Fitting a nanobody to an exposed sheet on a transposase domain

The site on this target, a transposase IS111A/IS1328/IS1533 N-terminal domain-containing protein from Acaryochloris, posed a mixed chemical problem. Its strands presented a largely hydrophobic face, bordered by charged side chains, amides and exposed backbone. A binder had to cover the greasy part without stranding polar groups away from water.

The target sequence was: MKRRQVIVPKEIALNSSLRQQSYEGKNLFIGIDGHKYTYSVAVVMEGGLVKKWQTLVDPVKLAHQLTAYFPKALLHSVYEAGFSGFILHRQLTNVGIANQVVNAASIETTV

The starting binder, a 121-residue nanobody, was: QVQLQESGGGLVQAGGSLRLSCAASRSLDSIALTNWYRQPPGMQRELVATIANDGGITYADSVKGRFTISRDRARNTVYLQMNSLKPEDTGVYYCNALVGLGSAFNLKLYWGQGTQVTVSS

The two are predicted to dock like this:
Amino acid sequence: MKRRQVIVPKEIALNSSLRQQSYEGKNLFIGIDGHKYTYSVAVVMEGGLVKKWQTLVDPVKLAHQLTAYFPKALLHSVYEAGFSGFILHRQLTNVGIANQVVNAASIETTV
Amino acid sequence: QVQLQESGGGLVQAGGSLRLSCAASRSLDSIALTNWYRQPPGMQRELVATIANDGGITYADSVKGRFTISRDRARNTVYLQMNSLKPEDTGVYYCNALVGLGSAFNLKLYWGQGTQVTVSS
Repeated sequence: MKRRQVIVPKEIALNSSLRQQSYEGKNLFIGIDGHKYTYSVAVVMEGGLVKKWQTLVDPVKLAHQLTAYFPKALLHSVYEAGFSGFILHRQLTNVGIANQVVNAASIETTV
Repeated sequence: QVQLQESGGGLVQAGGSLRLSCAASRSLDSIALTNWYRQPPGMQRELVATIANDGGITYADSVKGRFTISRDRARNTVYLQMNSLKPEDTGVYYCNALVGLGSAFNLKLYWGQGTQVTVSS
């Protein structure tokens, strides 16, 4: 699954007045998979997948995107240590996102 | 696929204590985060505490100092020790597990069925 280069503000999400889904007060869990030049991002909540996208590596921009996409939501981000160092952790924390950097949790599971 | 089974809920008087358990069907090291949520009557679920696979812990402000999350890796079980319980702690307590982090597009939450905690005044 690979994206070309998509400008995030132009996707389907318009603005708060027209879009019906508000996540105010909801707990959203954000998985960030860092690669050399891109982040792959997925957001889940108790009901399942909310949104997924790719964006260029830019910790400040990603932190800003998350707060802009999900205003007033309770954001909990998590990523495995690797390409995404502690600069991303700092930028997420600076905007009020509860971030954790965790051990690699992928193991062989059922195919 | 992770199956989670909560236990330890019940009726307790204000000021009392309960210990909840969340038994996971697979190694805690393979689960990125294990969370405790609660749902008070007529309200939305709220996050109470989180423990990460490296041992990192966070708490909601409303429970800091009264609740302690912990784990037993040998038994694949996460615990929530709840002390100094108040009537407002009443609700259904859910365990959940966040998995699939190694590929963000496989990220999933798995939920237990919940255990009722009732704190009477």

Every structure and binding outcome here came from computation, and none from experiment. Numbering runs sequentially along each chain, without an antibody scheme. All substitutions were in the binder, and each variant was built on and compared with the incumbent, the best design up to that point.

The first variant was Leu33Arg + Leu109Val. Leu33 in CDR1 lay against target Phe29 and Val78, and Leu109 in CDR3 against target Phe29, Val44 and Met45. The change greatly decreased predicted affinity and was dropped. Arg33 kept only target Phe29, Val109 merely grazed target Val44, and binder Asn53 lost its hydrogen bond to the backbone of target Asn103. Adding a charge and shortening a leucine probably both suited this hydrophobic patch poorly, though their effects could not be separated.

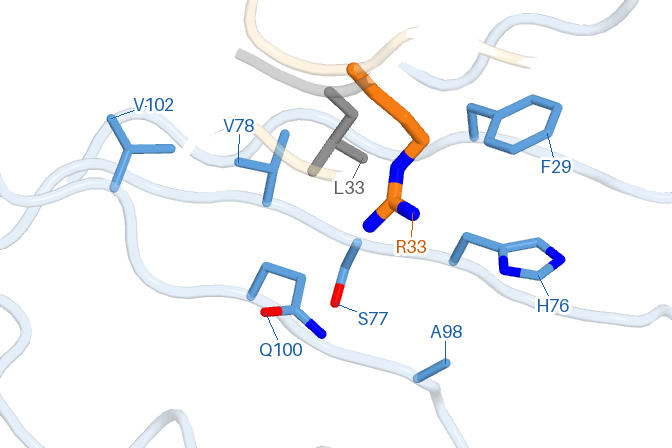
Leu33Arg near target Phe29, Val78 and Gln100, with the old side chain gray, the new one orange and target residues blue. Dashes in these pictures mark polar contacts in a single prediction; a bond that most other predictions lack is treated as absent in the text.

Thr58Asp changed a CDR2 residue that just brushed target Gln100. Carrying it, the binder was predicted to attach more firmly, and this became the incumbent. Asp58 made only glancing contact with target Ala98, while binder Leu33 gained contact with target Gln100. A small adjustment of the fit may have helped, but the contacts offered no clear explanation.

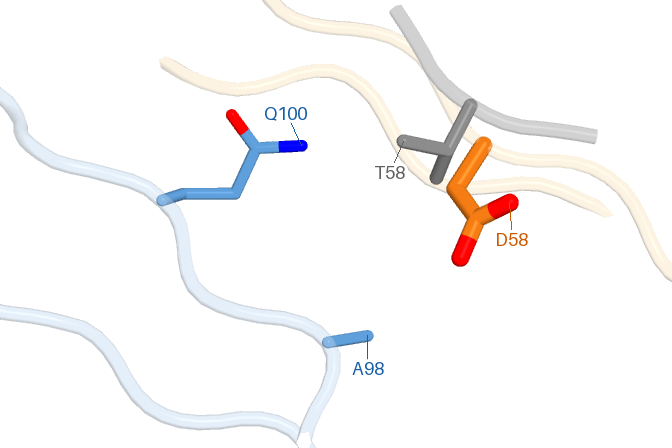
Thr58Asp with target Ala98 and Gln100.

In Ala52Ser + Ala104Leu, the CDR2 alanine had rested on target Gln100 and the CDR3 alanine on target Ser40. This variant was expected to bind more strongly, and both substitutions were carried forward alongside Asp58. Ser52 stayed against target Gln100, while Leu104 reached target Gly31, Val78 and Tyr79. Binder Asp54 also gained a hydrogen bond to target Asn103, and binder Leu98 met target Val78. Leucine plausibly filled space that the target's glycine left open on the sheet, but neither substitution was tested alone.

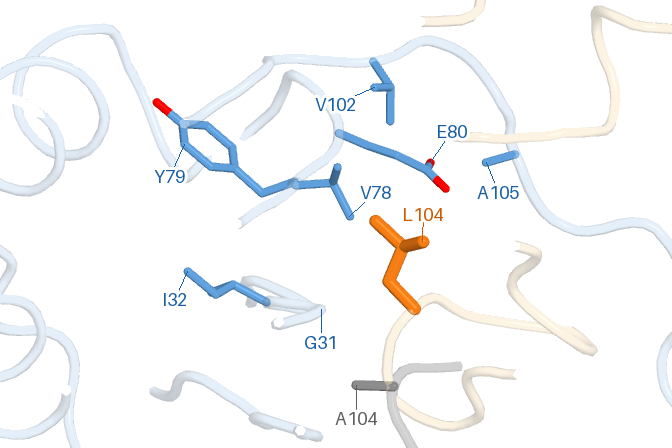
Ala104Leu with target Gly31, Val78 and Tyr79.

Asn35Tyr enlarged a CDR1 residue that sat against target Phe29. Predicted binding held about level, so the incumbent stayed. Tyr35 touched the same phenylalanine and found no additional partner, which suggested that an aromatic ring had little to add here.

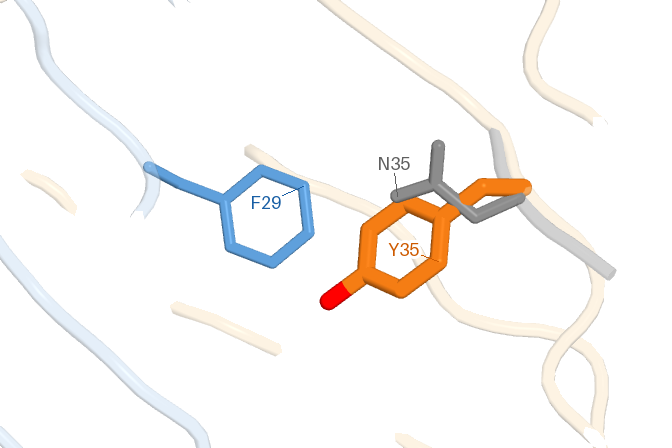
Asn35Tyr beside target Phe29.

Gly56Ser added a side chain in CDR2, where the glycine had skimmed target Gln100. The change decreased computed affinity and was not kept. Ser56 made only faint contact with target Gln100 and Val101. Binder Asp54 lost its hydrogen bond to target Asn103, and binder Val99 and Gly100 let go of target Ile107. Glycine permits backbone angles that other residues resist, so the loop may have depended on it for its shape.

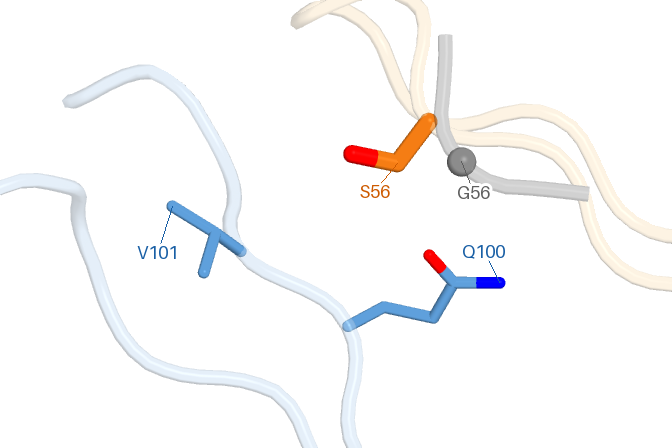
Gly56Ser with target Gln100 and Val101.

Gly100Pro + Phe105Tyr altered CDR3. Gly100 shared a backbone hydrogen bond with target Ile107, and Phe105 lay along target Ser40, Val41 and Lys52, bonding to the lysine through its own backbone. With this pair, the binder was predicted to attach about as firmly, and the incumbent stood. Tyr105 reproduced the phenylalanine's contacts. Pro100 leaned on target Ile107 without the hydrogen bond, and binder Leu104 added target Ile32, Asp33 and Val102, so gains and losses may have cancelled.

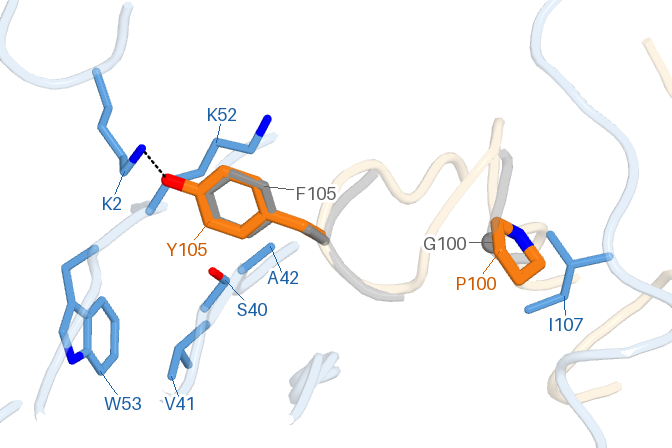
Phe105Tyr and Gly100Pro with target Ser40, Val41, Lys52 and Ile107.

Leu104Pro replaced the CDR3 side chain covering target Gly31, Val78 and Tyr79. The variant was modelled as binding about as strongly and was not adopted. Pro104 had no lasting contact with the target, but binder Leu101 moved onto target Val78 and Glu80. A neighbouring leucine apparently could take over part of the job.

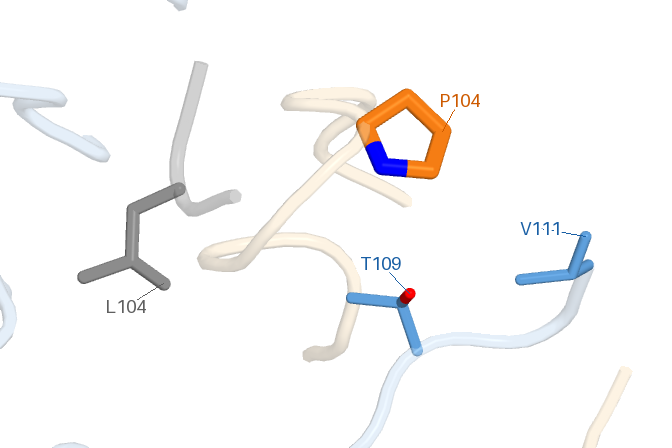
Leu104Pro with target Thr109 and Val111, the old binder laid onto the new pose.

Asn35Ser shortened the CDR1 residue next to target Phe29. Computed binding was essentially unchanged, and Asn35 remained. Ser35 made no persistent contact, while binder Arg45 picked up target Glu46. With both a larger and a smaller residue tolerated, position 35 seemed to contribute little.

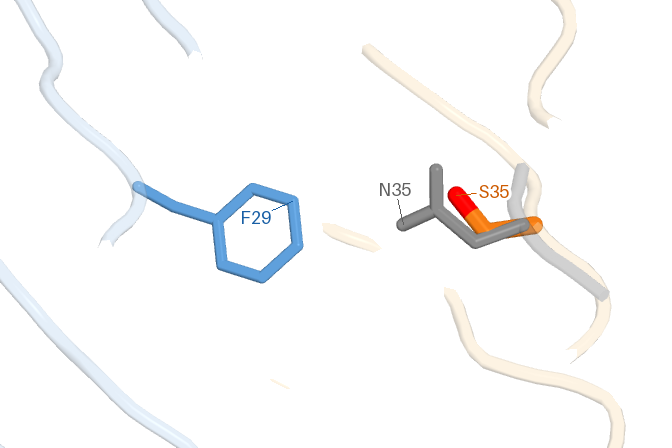
Asn35Ser beside target Phe29.

Asn53Leu + Ser103Phe exchanged two polar residues for hydrophobic ones. Asn53 in CDR2 touched target Asn103 and hydrogen-bonded to its backbone, while the backbone of Ser103 in CDR3 bonded to target Ser106. The change lowered predicted affinity and was discarded. The binder shifted, with Leu53 against target Val102 and Ile107 and Phe103 lacking a steady partner. Leucine's side chain cannot replace an amide's hydrogen bond, a plausible cost, although the phenylalanine may have contributed too.

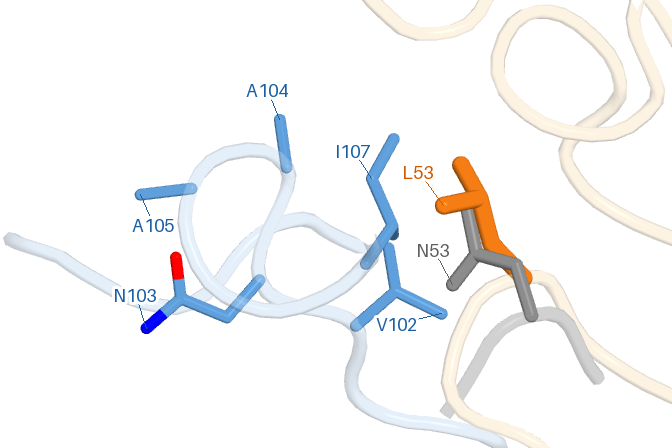
Asn53Leu with target Val102, Asn103 and Ile107.

Leu104Phe put a ring where leucine had met target Gly31, Val78 and Tyr79. Carrying it, the binder was expected to attach less firmly, so leucine stayed. The pose moved, Phe104 lay instead against target Ser40, Val41, Lys52 and Trp53, and binder Leu98 lost target Val78. The likely trouble was that this particular ring settled on a different patch and drew the loop with it.

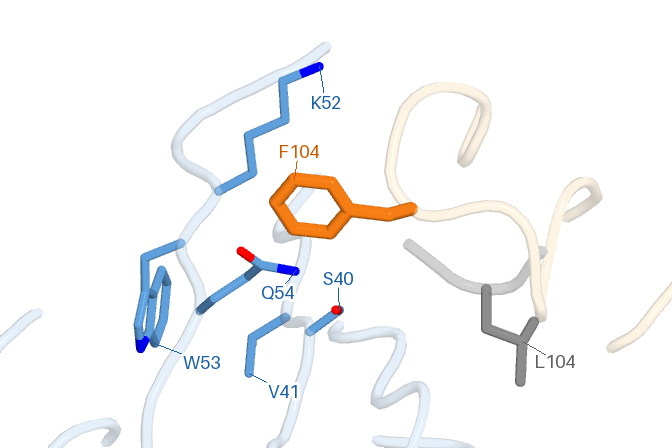
Leu104Phe with target Ser40, Val41, Lys52 and Trp53, the old binder laid onto the new pose.

Asp29Val + Gly56Leu changed two peripheral residues. Asp29 in CDR1 grazed target Asn103, Ala104 and Ala105, and Gly56 grazed target Gln100. The variant was predicted to bind less strongly and was set aside. Neither new side chain made more than light contact. Binder Ser52 gained a hydrogen bond to target Gln100, but binder Asp54 lost its bond to target Asn103. The result fitted a need for glycine at 56, without ruling out a cost from Val29.

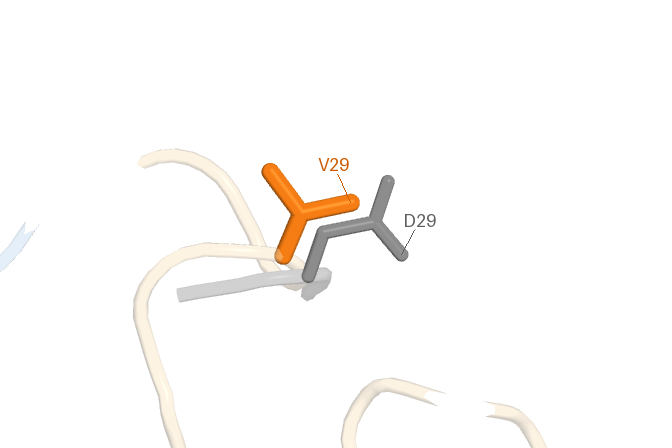
Asp29Val, with no target residue close enough to be drawn.

Ala32Leu extended a CDR1 residue that only just reached target Val102 and Ala105. Modelled binding held, and the incumbent was retained. Leu32 settled against target Val102 and Ile107, but the hydrogen bonds from binder Asp54 to target Asn103 and from binder Gly100 to target Ile107 disappeared. The added hydrophobic contact may simply have offset those losses.

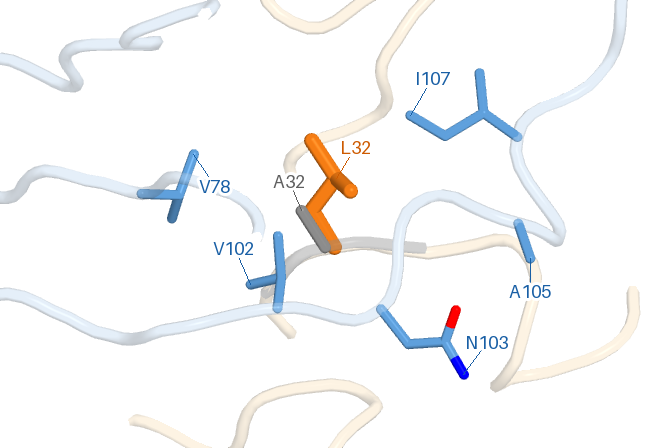
Ala32Leu with target Val102, Ala105 and Ile107.

Ser52Ile + Gly56Asp altered two CDR2 residues near target Gln100, which the serine touched closely and the glycine lightly. The change sharply decreased predicted affinity and was rejected. Ile52 contacted target Gln100 and Val102, while Asp56 found no stable partner. Binder Asn53 lost its hold on target Asn103, and binder Leu98 left target Val78. A branched side chain at 52, the missing glycine, or both may have displaced CDR2.

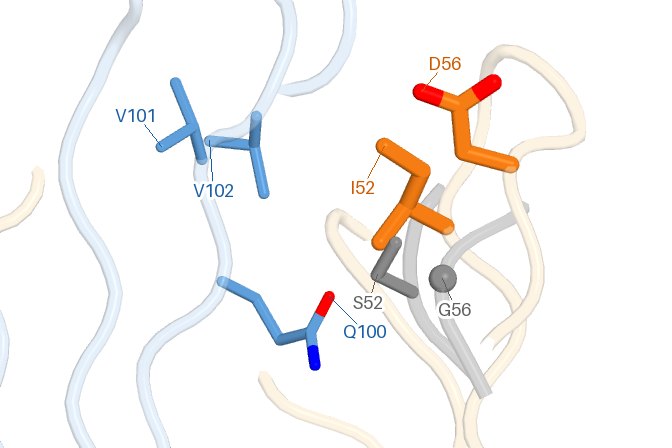
Ser52Ile and Gly56Asp with target Gln100, Val101 and Val102.

Gly56Glu + Asn106Ser replaced the same glycine beside target Gln100, along with a CDR3 asparagine that hydrogen-bonded to target Lys52. With these, the binder was computed to attach far less firmly, and neither was kept. Glu56 only brushed target Gln100, which binder Ser52 no longer rested on, and Ser106 made no steady contact. Serine was probably too short to reach the lysine, perhaps compounding the loss of glycine.

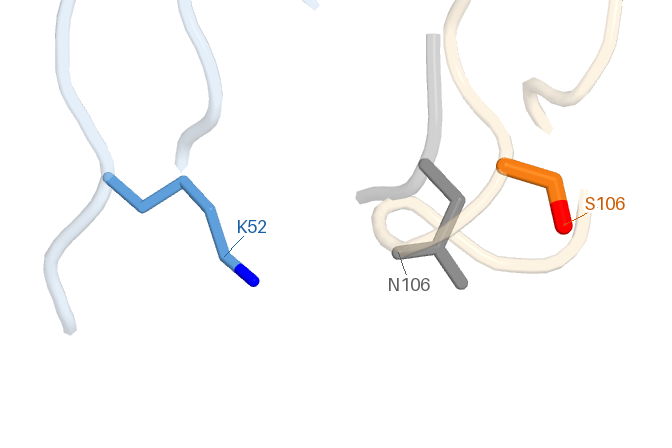
Asn106Ser with target Lys52.

In Ser52Ile + Gly100Leu, the serine had lain against target Gln100 and the glycine had shared a backbone hydrogen bond with target Ile107. The variant was predicted to bind much less strongly, leaving the incumbent in place. Ile52 kept target Gln100, and Leu100 touched target Ile107 while its backbone bond moved to target Glu108. Binder Leu33 lost target Val78, and binder Asn53 again lost target Asn103. That loss in both Ile52 variants cast suspicion on isoleucine, though it was never tested alone.

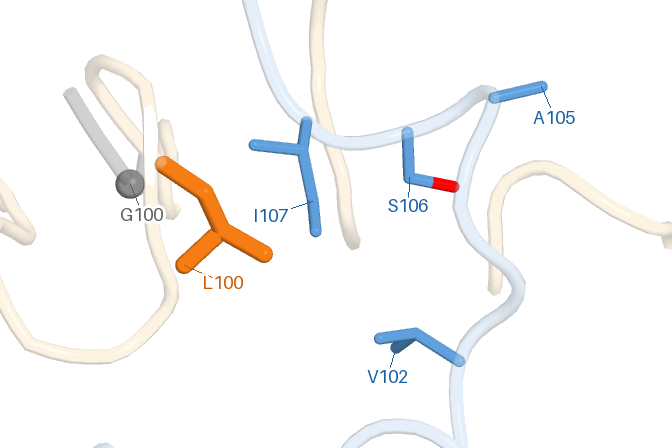
Gly100Leu with target Ala105, Ser106 and Ile107.

Ser30Ile + Leu104Tyr changed a CDR1 serine that skimmed target Ala104, Ala105 and Ile107, and the leucine over target Gly31, Val78 and Tyr79. Predicted binding stayed about the same, and the pair was not carried forward. Ile30 met target Ser106. Tyr104 kept target Gly31 and Val78, added target Val102, Ala104 and Ala105, and hydrogen-bonded to the backbone of target Asn103. That bond may have held tyrosine in a place where phenylalanine had not stayed, although Ile30 complicated the comparison.

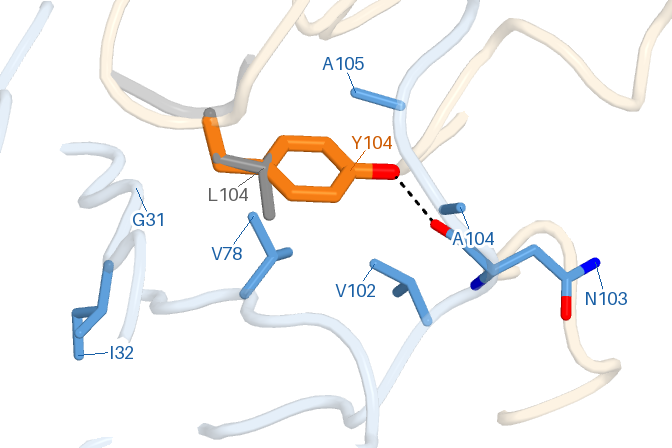
Leu104Tyr with target Gly31, Val78, Val102 and Asn103.

Asp54Ser + Phe105Tyr replaced the CDR2 aspartate that touched and hydrogen-bonded to target Asn103, and the ring lying along target Ser40, Val41 and Lys52. The change increased predicted affinity, and the variant became the incumbent. Ser54 bonded to the backbone of target Val101, and the backbone of binder Asn53 gained a bond to target Asn103. Tyr105 kept the old contacts. The new hydrogen bonds pointed to a better fit for a small, neutral residue at 54, but only the pair was shown to help.

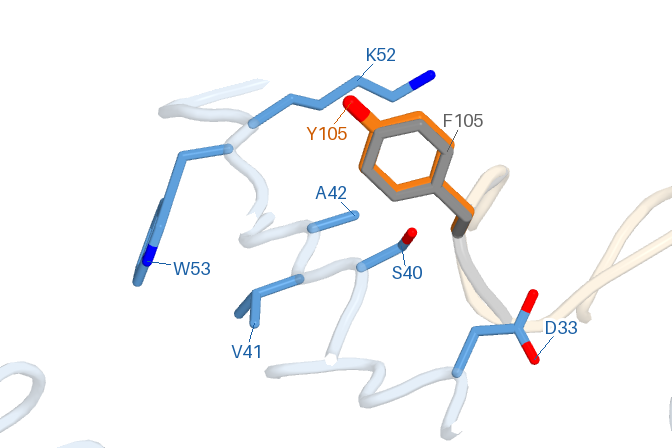
Phe105Tyr with target Ser40, Val41 and Lys52.

Leu98Ile + Gly100Tyr changed CDR3, where Leu98 spanned target Phe29 and Val78 and Gly100 now only grazed target Ser106 and Ile107. Carrying both, the binder was expected to attach less firmly, and they were dropped. Ile98 kept target Phe29 but lost Val78. Tyr100 lay against target Glu80, Ala105 and Ser106, with hydrogen bonds to that glutamate and the backbones of target Ala105 and Ile107. Such bonds must compete with water, and they may not have repaid poorer coverage of the sheet.

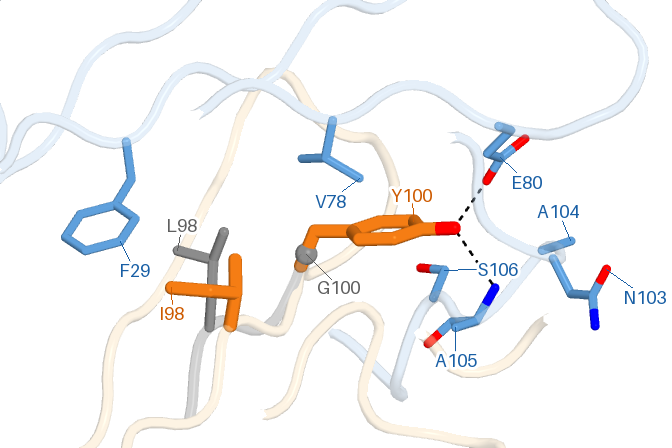
Gly100Tyr and Leu98Ile with target Phe29, Val78, Glu80 and Ala105.

Asp58Thr + Gly100Pro restored the original threonine where aspartate had brushed target Ala98, and replaced the glycine near target Ser106 and Ile107. Computed binding held about level, so the incumbent stayed. Thr58 hydrogen-bonded to target Gln100, Pro100 rested on target Ile107, and binder Arg26 formed a salt bridge with target Glu108. Against that, binder Asn106 lost target Lys52 and binder Leu107 lost target Gly31. The earlier advantage of Asp58 may have depended on context, or been balanced here by the proline.

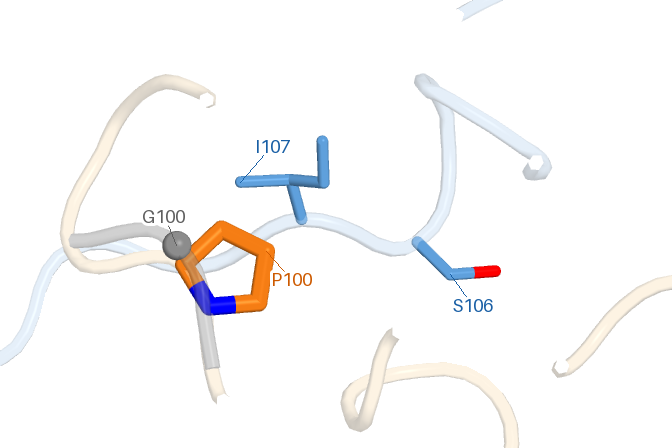
Gly100Pro with target Ser106 and Ile107.

The best design overall was Ala52Ser + Asp54Ser + Thr58Asp + Ala104Leu + Phe105Tyr. It was predicted to bind far better than the starting nanobody, and its interface was modelled with confidence.

Its sequence was: QVQLQESGGGLVQAGGSLRLSCAASRSLDSIALTNWYRQPPGMQRELVATISNSGGIDYADSVKGRFTISRDRARNTVYLQMNSLKPEDTGVYYCNALVGLGSLYNLKLYWGQGTQVTVSS

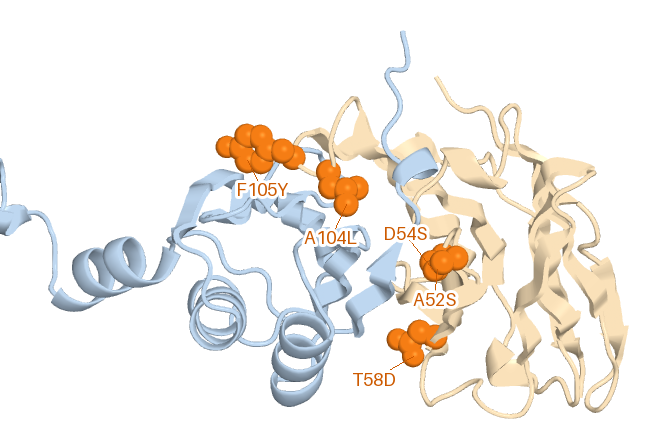
The whole final complex, with the target pale blue, the binder pale orange and side chains that differ from the start as orange spheres.

Taken together, the predictions favored aliphatic coverage of the target's sheet. Binder Leu33 and Leu98 covered target Phe29 and Val78, Leu109 covered target Phe29, Val44 and Met45, and Leu107 covered target Ile30, Gly31, Ala42 and Val44. Leu104 extended this over target Gly31, Val78 and Tyr79, although proline was tolerated there, as was tyrosine alongside Ile30. At one edge, an aromatic residue at binder position 105 and the amide of Asn106 engaged target Lys52. The framework helped too, with Tyr37 on target Phe29, and Arg45 and Trp111 at target Glu46.

In CDR2 the predictions favored small or polar residues: Ser52 against target Gln100, Asn53 and Ser54 bonding to the target backbone at Asn103 and Val101, and glycine at 56. Binder positions 32 and 35 were permissive, and the case for Asp58 was mixed. They disfavored Phe104 and every variant that replaced Gly56. On the weaker evidence of paired substitutions, they also disfavored bulky hydrophobic residues at 52 and 53, large side chains at 100, and charging, shortening or reshaping the leucines around target Phe29. Extra contacts at the rim were no guarantee of better predicted binding when the sheet coverage or the CDR2 hydrogen bonds gave way.